Reading an antibody interface with a bacterial protease domain

The target is the P/Homo B domain of the extracellular basic protease from Dichelobacter nodosus. The site is a face of beta strands bearing threonines and hydrophobic side chains, bordered by loops rich in charged residues.

Target sequence: AQPRPPVNQPINSGNKVYRSDRRVAIRDLRSVTSGIRVNDQARVGSANITLTLDIRYGDRSQLAVELIAPSGRVYPIYHDGKRQPNIVGPATFSVKNERLQGTWTLKVTDKARGVTGSIDSWSLTF

Starting antibody Fv: VH: QVQLQESGPGLVKPSQTLSLTCSFSGFSLSNPLVDVGWIRQPSGKGLEWLAHISSIDLKVYNPSLKSRLTISKDTSKNQVSLKITSVTAADTAVYFCARELVELDPFDSWGQGTLVTVSS VL: DIQMTQSTSSLSASVGDRVTITCRASQSIGEYLNWYQQKPGKAVKLLIYWASTLQSGVPSRFSGSGSGTDYTLTISSLQQEDFATYFCQQDDSLPFTFGQGTKLEIK

Backbone model:
Amino acid sequence: AQPRPPVNQPINSGNKVYRSDRRVAIRDLRSVTSGIRVNDQARVGSANITLTLDIRYGDRSQLAVELIAPSGRVYPIYHDGKRQPNIVGPATFSVKNERLQGTWTLKVTDKARGVTGSIDSWSLTF
Amino acid sequence: QVQLQESGPGLVKPSQTLSLTCSFSGFSLSNPLVDVGWIRQPSGKGLEWLAHISSIDLKVYNPSLKSRLTISKDTSKNQVSLKITSVTAADTAVYFCARELVELDPFDSWGQGTLVTVSS
Amino acid sequence: DIQMTQSTSSLSASVGDRVTITCRASQSIGEYLNWYQQKPGKAVKLLIYWASTLQSGVPSRFSGSGSGTDYTLTISSLQQEDFATYFCQQDDSLPFTFGQGTKLEIK
């Protein structure tokens, strides 16, 4: 007979949203970061994650976007690379055997001069 | 723990290419939160930033020297290299490599520097 | 390029003195200002970043202040090991630029 499962499960079974609304300016030929502390997920587990971005910028082809897990593992965030404004909306991906609890870091690198913008907000949904 | 060490030729003749290597330990350029850069100091003068390189291979140069500079990295060896072409006496300096934190951009750890003299 | 000016190239002081070193930027740099200590034959040491944030491991007698174009580094009670050259540096705009340095000498 199996004991009852623990209160927290290894896989996120709900839609919990962790958000940053702190605006971070994107600067030419540099990287900027924004962190979200996730405190109430399993220490290690698998999850389907929705990363929702609101990045305001004149030419998204100039940006590289990376999500850094609490483990330090880097998830490159693909966008279509078009010479069009902004990166807005969700991207969904799965992680296995990952540190879910801790600080998740969004890193945006501006690879060019002349266009400016900001990370206006972003969120993780587990 | 974080340590950086510059290696260079000591003496270079005018018009030749100056090659420098930064060897480091206690961090990796695969870490997206740090960059490595080069700064130089001519004798009795101020510091001049030259270039930096990021984990995604973004290379940024001081525009005043851009056409003469090439920065590169070898992440598996924990090394960053800088080349300066067509050197003159104005390139005589102590050359430093340093780790740059991505957040706020300070150079938080420096090597001890290596003197390069350009002389015929 | 943003020019960084340290108007005093050399400053004499005694152990125990309060010392202030100034740095002026040619345009506002939004507190993106760092302070470094340099001694001959030694690695350059970061003291202060973002105008006023003390780097880990740096003694609390060091402090930074300022905004806009005008910034200061203060050593509240000078120690023997503090005799060195001090540089300000802006990281607001590329290229990063440094002040020419202020050498702090024993009186």
């Amino acid at each position: 007979a199996q004991p009852r499962p623990p209160v927290n499960q290894p896989i996120n079974s709900g839609n919990k949203v962790y958000r940053s609304d702190r605006r971070v300016a994107i600067r030419d030929l540099r990287s900027v970061t924004s962190g979200i502390r996730v405190n109430d997920q399993a220490r290690v587990g698998s999850a389907n994650i929705t990363l929702t971005l609101d990045i305001r910028y004149g030419d998204r082809s100039q940006l590289a976007v990376e999500l850094i897990a609490p483990s330090g593992r880097v998830y490159p965030i693909y966008h279509d690379g078009k010479r069009q404004p902004n990166i807005v909306g969700p991207a969904t991906f799965s992680v296995k055997n990952e540190r879910l609890q801790g600080t998740w870091t969004l890193k945006v690198t501006d690879k060019a001069r002349g266009v400016t913008g900001s990370i206006d907000s972003w969120s993780l949904t587990f | 723990q974080v340590q950086l060490q510059e290696s260079g030729p000591g003496l270079v003749k005018p018009s030749q290419t100056l090659s420098l290597t930064c060897s480091f330990s206690g961090f990796s350029l695969s870490n997206p939160l740090v960059d490595v850069g080069w700064i130089r100091q001519p004798s009795g003068k101020g510091l001049e930033w030259l270039a930096h390189i990021s984990s995604i291979d973004l290379k940024v140069y001081n525009p005043s020297l851009k056409s003469r500079l090439t920065i590169s990295k070898d992440t598996s060896k924990n090394q960053v290299s800088l080349k300066i072409t067509s050197v003159t006496a104005a390139d005589t300096a102590v050359y430093f490599c340093a780790r740059e934190l991505v957040e706020l951009d300070p150079f938080d750890s420096w090597g001890q520097g290596t003197l390069v003299t350009v002389s015929s | 390029d943003i020019q960084m000016t340290q108007s005093t190239s050399s400053l004499s002081a005694s152990v125990g003195d309060r010392v202030t070193i100034t740095c002026r930027a040619s345009q506002s740099i939004g507190e993106y200002l760092n302070w470094y200590q340099q001694k001959p034959g030694k690695a350059v040491k970061l003291l202060i970043y973002w105008a006023s944030t003390l780097q880990s491991g740096v003694p609390s007698r060091f402090s930074g202040s300022g905004s806009g174009t005008d910034y200061t580094l203060t050593i509240s009670s000078l120690q023997q090991e503090d005799f060195a050259t001090y540089f300000c540096q802006q990281d607001d705009s590329l290229p990063f630029t440094f002040g020419q340095g202020t050498k702090l000498e024993i009186k």

Numbering runs sequentially along each chain, and antibody residues are marked heavy or light. Every structure and every effect on binding here is a computed judgement of the interface, with nothing measured. Each trial alters the best design so far, called the parent.

Light Asp92, in CDR-L3, forms a salt bridge with target Arg27 and backbone hydrogen bonds to target Arg27 and Arg30. Is predicted binding gained or reduced with light p.Asp92Tyr? Slightly reduced, so the parent stays. Tyrosine loses these bonds and only grazes Arg30, suggesting that its ring fits poorly. Heavy Asp105 gains a salt bridge to target Arg27, which may soften the loss.

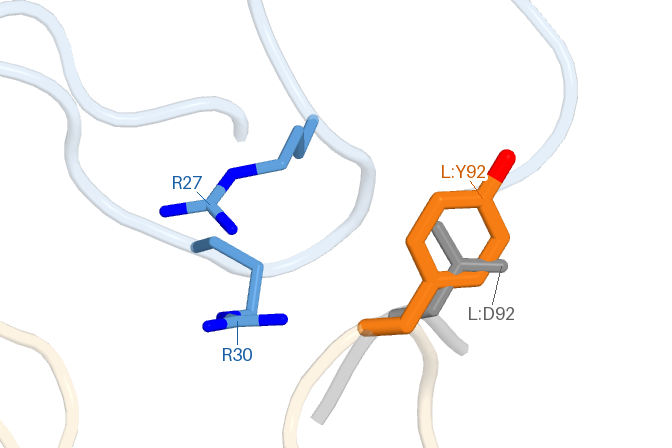
Light p.Asp92Tyr beside target Arg27 and Arg30, with the old side chain gray, the new one orange and target residues blue. Each close-up shows one of several predicted models, with close polar atoms joined by dashes; the description keeps to bonds found in a majority of the models.

Heavy Val60, in CDR-H2, rests against target Leu29. What's the likely effect of heavy p.Val60Ile? A large predicted loss in binding, and valine stays. The antibody can no longer be placed reliably. There may be no room for an extra carbon, though no contacts confirm this.

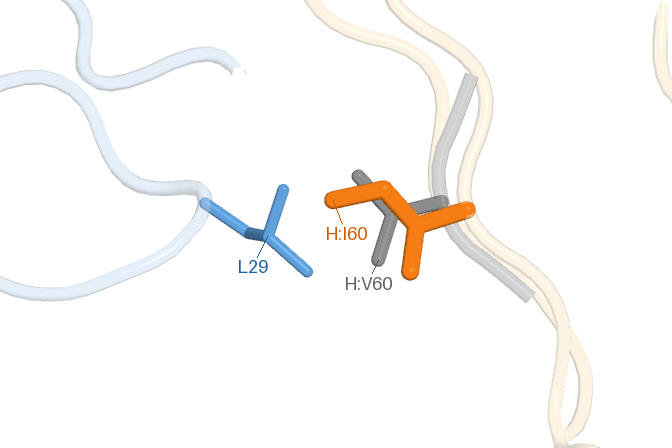
Heavy p.Val60Ile beside target Leu29.

Heavy Ile56, also in CDR-H2, lies against target Thr109. Does heavy p.Ile56Asn disrupt the binder's association with the target? Yes, modelled association is disrupted, and the replacement is dropped. Asparagine still touches Thr109 and hydrogen-bonds to it and to target Glu66, but light Asp92 loses its bonds to target Arg27. The new hydrogen bonds may not repay the cost of stripping water from an amide.

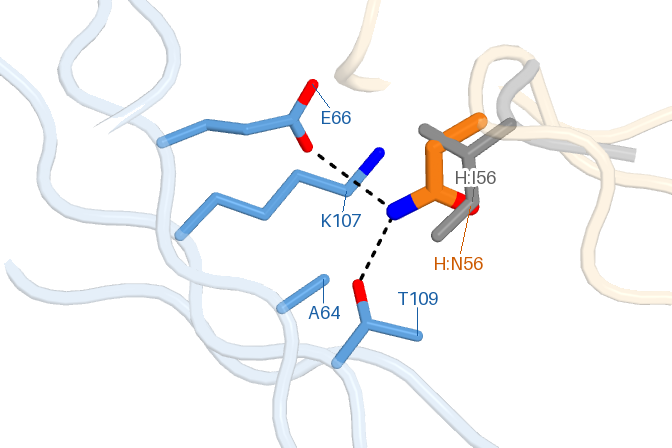
Heavy p.Ile56Asn with target Ala64, Glu66, Lys107 and Thr109.

Heavy Pro32 sits against target Ile68, Val74 and Lys107, heavy Val102 against target Ser31, and light Tyr32 against target Arg27, with a hydrogen bond. With heavy p.Pro32Asp, heavy p.Val102Thr and light p.Tyr32Asn together, is predicted binding stronger or weaker? Far weaker, and none is kept. No dependable arrangement emerges. Making these packing residues more polar may be costly, but the blame cannot be divided.

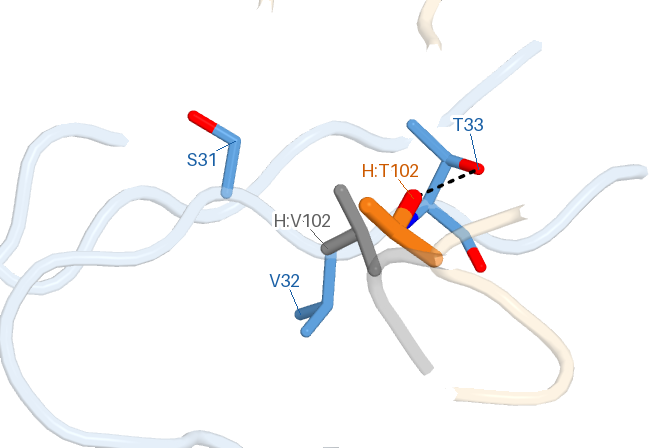
Heavy p.Val102Thr with target Ser31, Val32 and Thr33, the parent overlaid on the variant's pose.

Heavy Leu33, in CDR-H1, only brushes target Thr33 and Ile68. Is predicted binding gained or reduced with heavy p.Leu33Phe? Neither; it's about unchanged, and the parent stays. The ring settles against target Thr33, Ile68 and Thr105, while heavy Pro32 stops packing against target Lys107. Fuller contact at this position brings no clear benefit by itself.

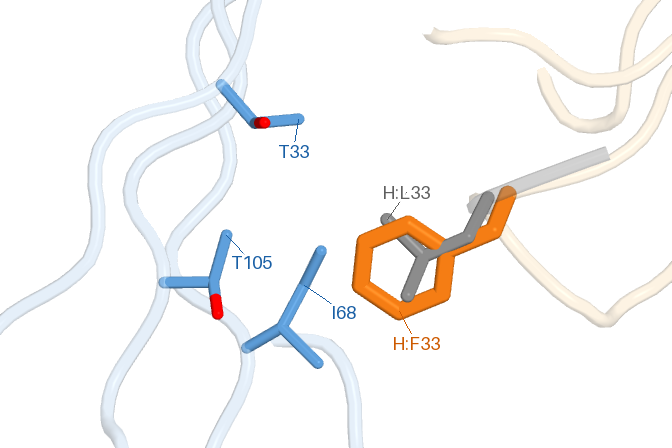
Heavy p.Leu33Phe with target Thr33, Ile68 and Thr105.

Light Leu94, in CDR-L3, leans on target Leu29. What's the likely effect of light p.Leu94Gln? No real change in predicted binding, so leucine stays. Glutamine keeps the contact and adds a hydrogen bond to the Leu29 backbone. Losses elsewhere, including the salt bridge from heavy Asp105 to target Arg30, may cancel that gain.

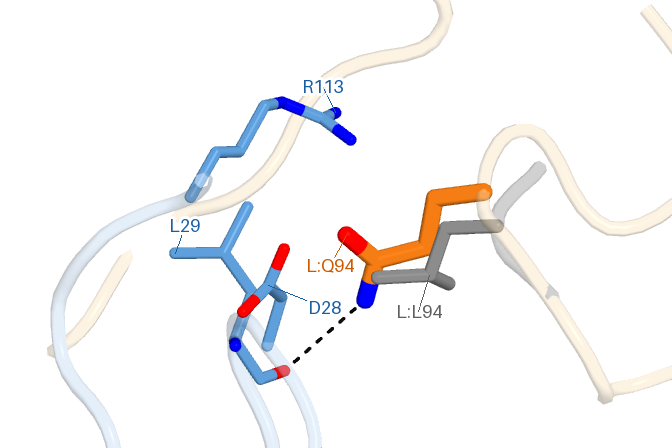
Light p.Leu94Gln with target Asp28, Leu29 and Arg113.

Heavy Ile56 still covers target Thr109. Does heavy p.Ile56Ser disrupt association? Yes, it is predicted to, and isoleucine is retained. Serine makes no lasting contact, and heavy Leu58 slips off target Lys111, although new salt bridges form elsewhere. Together with the asparagine result, this suggests that the position suits a sizeable nonpolar side chain, which can pack against threonine's methyl group.

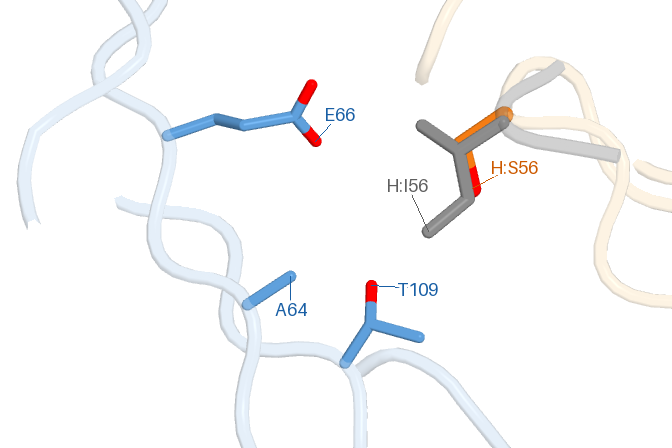
Heavy p.Ile56Ser with target Ala64, Glu66 and Thr109.

Heavy Pro32 meets target Ile68, Val74 and Lys107, while light Asp91 bonds to target Arg30, and light Asp92 to target Arg27 and Arg30. Which word fits predicted binding with heavy p.Pro32Leu, light p.Asp91Glu and light p.Asp92Glu: stronger or weaker? Weaker by a wide margin, and the parent stands. The antibody's placement becomes uncertain. Charge is conserved, so side-chain length or loop shape probably matters, though no single replacement is isolated.

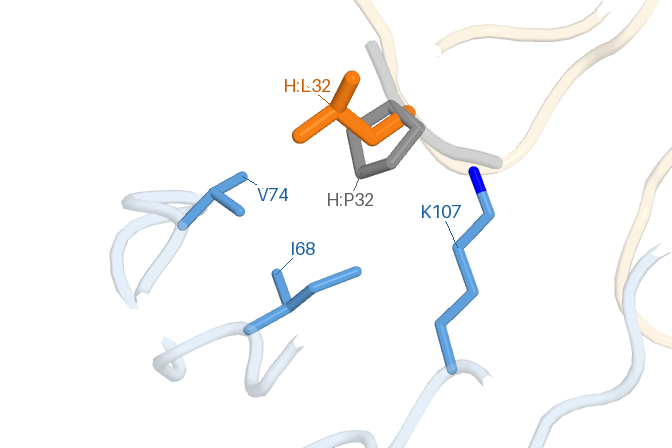
Heavy p.Pro32Leu with target Ile68, Val74 and Lys107.

Heavy Leu58, in CDR-H2, nestles against target Leu29 and Lys111. Is predicted binding gained or reduced with heavy p.Leu58Trp? Greatly reduced, so leucine remains. The modelled complex is too uncertain to interpret, but the broad indole may overfill a space suited to leucine.

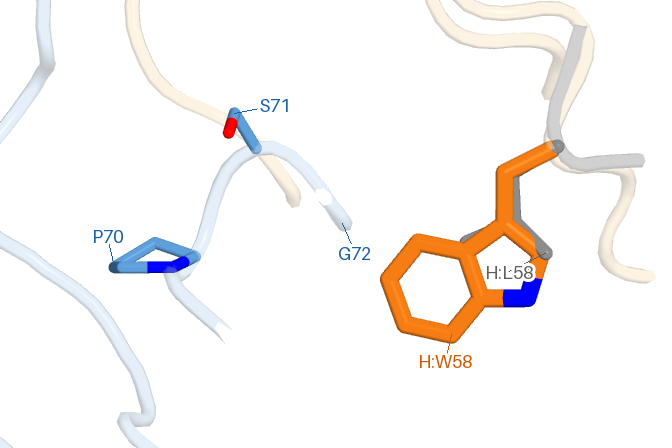
Heavy p.Leu58Trp with target Pro70, Ser71 and Gly72, the parent overlaid on the variant's pose.

Heavy Glu103, in CDR-H3, makes only glancing contact with target Thr33. What's the likely effect of heavy p.Glu103Thr? A large loss in computed binding, and the replacement is discarded. No trustworthy placement results, and so faint a starting contact does not explain why. A short, beta-branched residue may distort the loop.

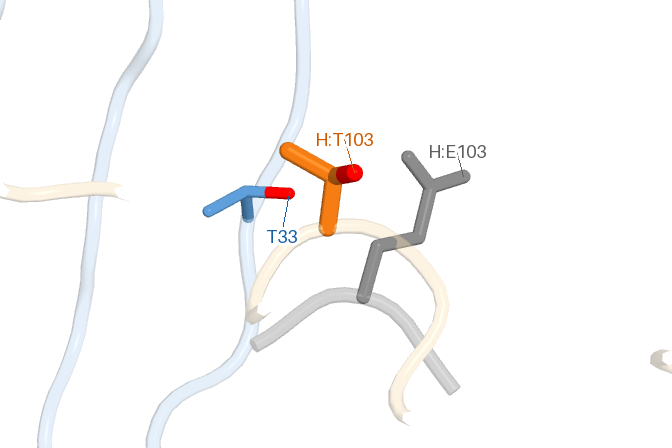
Heavy p.Glu103Thr beside target Thr33.

Heavy Leu33 skims target Thr33 and Ile68, heavy Ile56 touches target Thr109, and light Tyr32 holds target Arg27. Do heavy p.Leu33Phe, heavy p.Ile56Tyr and light p.Tyr32Gln together disrupt association? Yes, predicted association is severely disrupted, and the parent is unchanged. No reliable contacts can be read. Since the phenylalanine is tolerated alone, suspicion falls on the added bulk at heavy position 56, the lost ring at light position 32, or the combination.

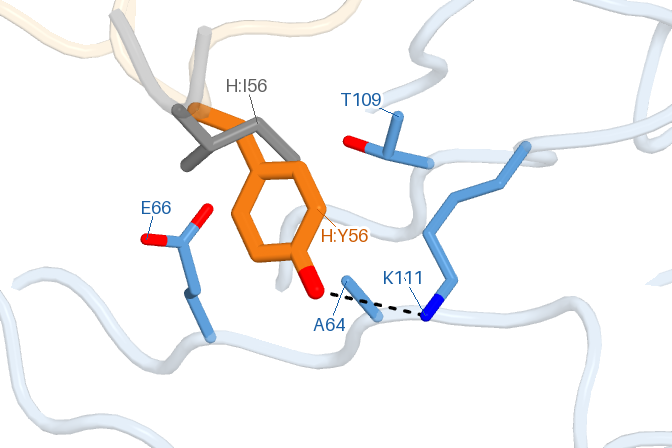
Heavy p.Ile56Tyr with target Ala64, Glu66, Thr109 and Lys111.

Heavy Leu33 and heavy Glu103 lie loosely by target Thr33, while light Asp92 bonds to target Arg27 and Arg30. With heavy p.Leu33Phe, heavy p.Glu103Gln and light p.Asp92Leu, is predicted binding stronger or weaker? Stronger, and this variant becomes the parent. Heavy Phe33 presses on target Ile68 and Thr105, and heavy Gln103 on target Thr33. Light Leu92 keeps the backbone bond to Arg30 but releases Arg27, which pairs with heavy Asp105 instead. Light Leu94 and Phe96 close in on target Arg30. Phenylalanine alone is neutral, so the gain probably needs at least one of the other replacements, though neither can be singled out.

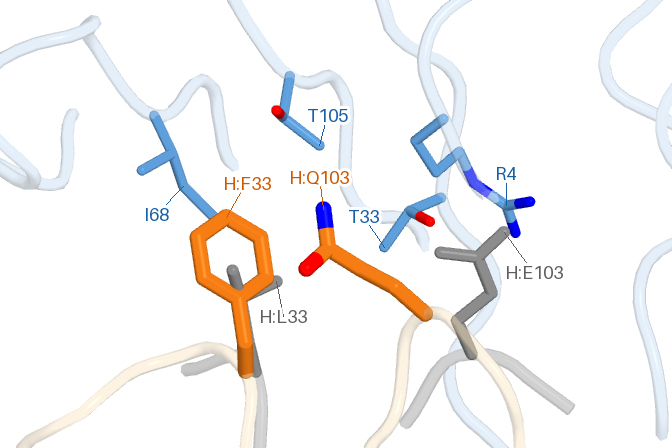
Heavy p.Leu33Phe and p.Glu103Gln with target Arg4, Thr33, Ile68 and Thr105.

Light Glu31, in CDR-L1, has no persistent contact with the target. Is predicted binding gained or reduced with light p.Glu31Gly? Slightly gained, and glycine joins the parent. It makes no regular contact either, so the contacts leave the result unexplained. Extra loop flexibility is one possibility.

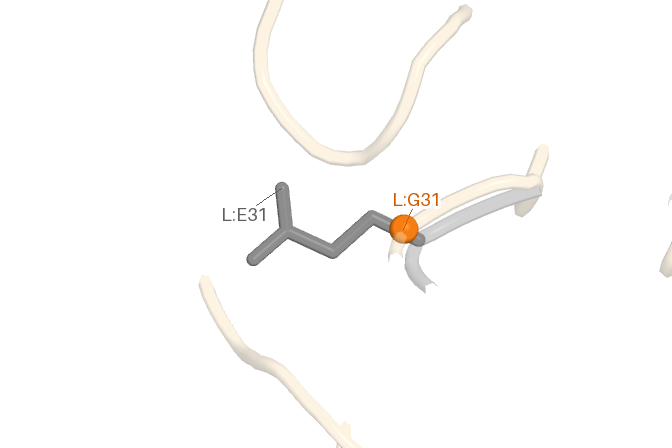
Light p.Glu31Gly, with no target residue near enough to draw.

Light Asp91 now hydrogen-bonds through its backbone to target Arg27 and Arg30. What's the likely effect of light p.Asp91Asn? No real change in expected binding, so aspartate stays. Asparagine keeps the Arg30 bond and loses the Arg27 bond, while light Leu94 gains a backbone bond to target Arg113. In this parent, the charge appears to contribute little.

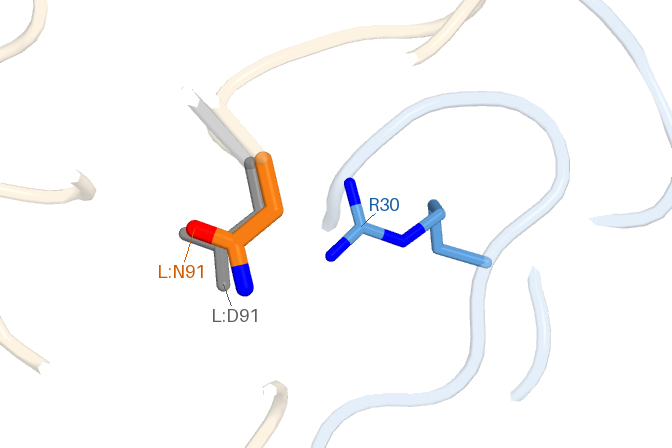
Light p.Asp91Asn beside target Arg30.

Heavy Pro106, in CDR-H3, does not consistently touch the target. Does heavy p.Pro106Ala disrupt association? No, predicted association is promoted, and alanine is carried forward. It also stays off the target, but heavy Glu100 and light Asp91 gain salt bridges to target Arg30, and light Tyr32 again lies against target Arg27. Light Leu92 loses its backbone bond to Arg30. Removing proline's constraint may let nearby acidic groups settle around that arginine.

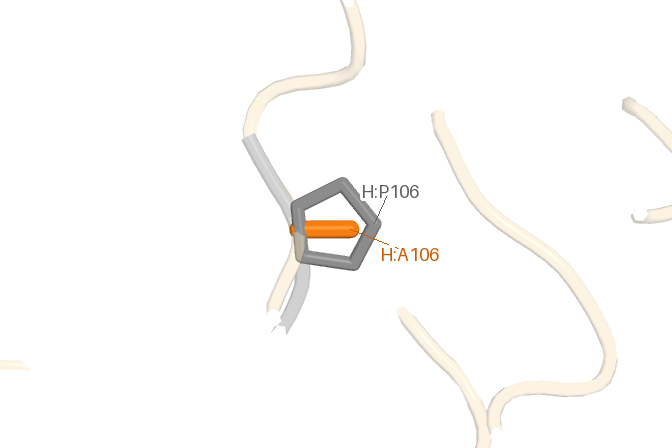
Heavy p.Pro106Ala, with no target residue within drawing range.

Heavy Pro32 contacts target Ile68, Val74 and Lys107, heavy Phe33 covers target Thr33, Ile68 and Thr105, and light Asp91 bonds to target Arg27 and Arg30. With heavy p.Pro32Met, heavy p.Phe33Val and light p.Asp91Glu, is predicted binding stronger or weaker? Far weaker, and all are rejected. The antibody finds no convincing position. Altered CDR-H1 shape, lost aromatic packing or an overlong acid could each contribute.

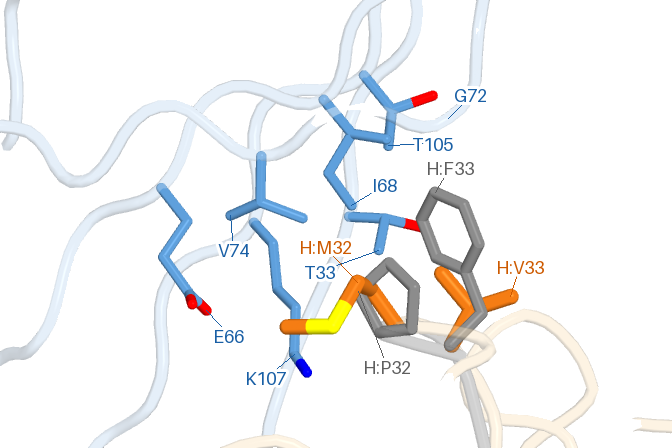
Heavy p.Pro32Met and p.Phe33Val with target residues including Thr33, Ile68, Val74, Thr105 and Lys107.

The best design carries heavy p.Leu33Phe, p.Glu103Gln and p.Pro106Ala with light p.Glu31Gly and p.Asp92Leu. It is predicted to bind far better than the start, with a confidently modelled interface.

Its sequence: VH: QVQLQESGPGLVKPSQTLSLTCSFSGFSLSNPFVDVGWIRQPSGKGLEWLAHISSIDLKVYNPSLKSRLTISKDTSKNQVSLKITSVTAADTAVYFCARELVQLDAFDSWGQGTLVTVSS VL: DIQMTQSTSSLSASVGDRVTITCRASQSIGGYLNWYQQKPGKAVKLLIYWASTLQSGVPSRFSGSGSGTDYTLTISSLQQEDFATYFCQQDLSLPFTFGQGTKLEIK

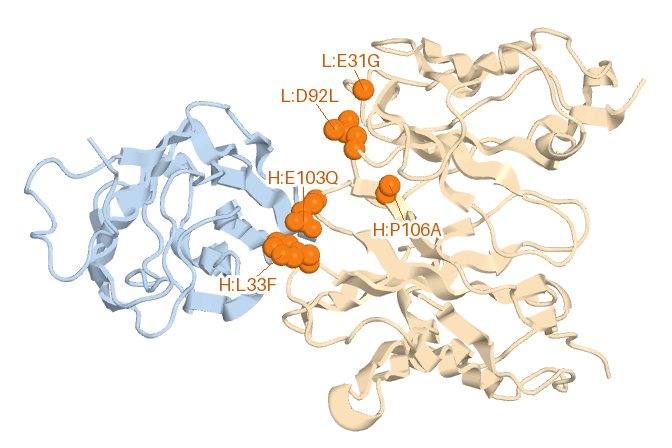
The final complex, with the target pale blue, the binder pale orange and side chains that differ from the start as orange spheres.

The predictions favor a binder that surrounds target Arg27 and Arg30 with both charge and packing. Heavy Glu100, heavy Asp105 and light Asp91 supply the carboxylates, while light Tyr32, Leu94 and Phe96 lie against the arginines. Alanine at heavy position 106 and, slightly, glycine at light position 31 seem to help indirectly.

Across the strands, they favor moderately sized nonpolar side chains: heavy Pro32 on target Ile68 and Val74, heavy Ile56 on target Thr109, heavy Leu58 and Val60 on target Leu29, and heavy Val102 on target Ser31. Heavy Ser55 and the heavy Pro32 backbone hydrogen-bond to target Lys107. Heavy Phe33, heavy Gln103 and light Leu92 are supported as a set. The predictions argue against enlarging heavy positions 58 or 60, small polar residues at heavy 56, and threonine at heavy 103. Replacing heavy Pro32 also looks risky, although that evidence comes only from combined replacements.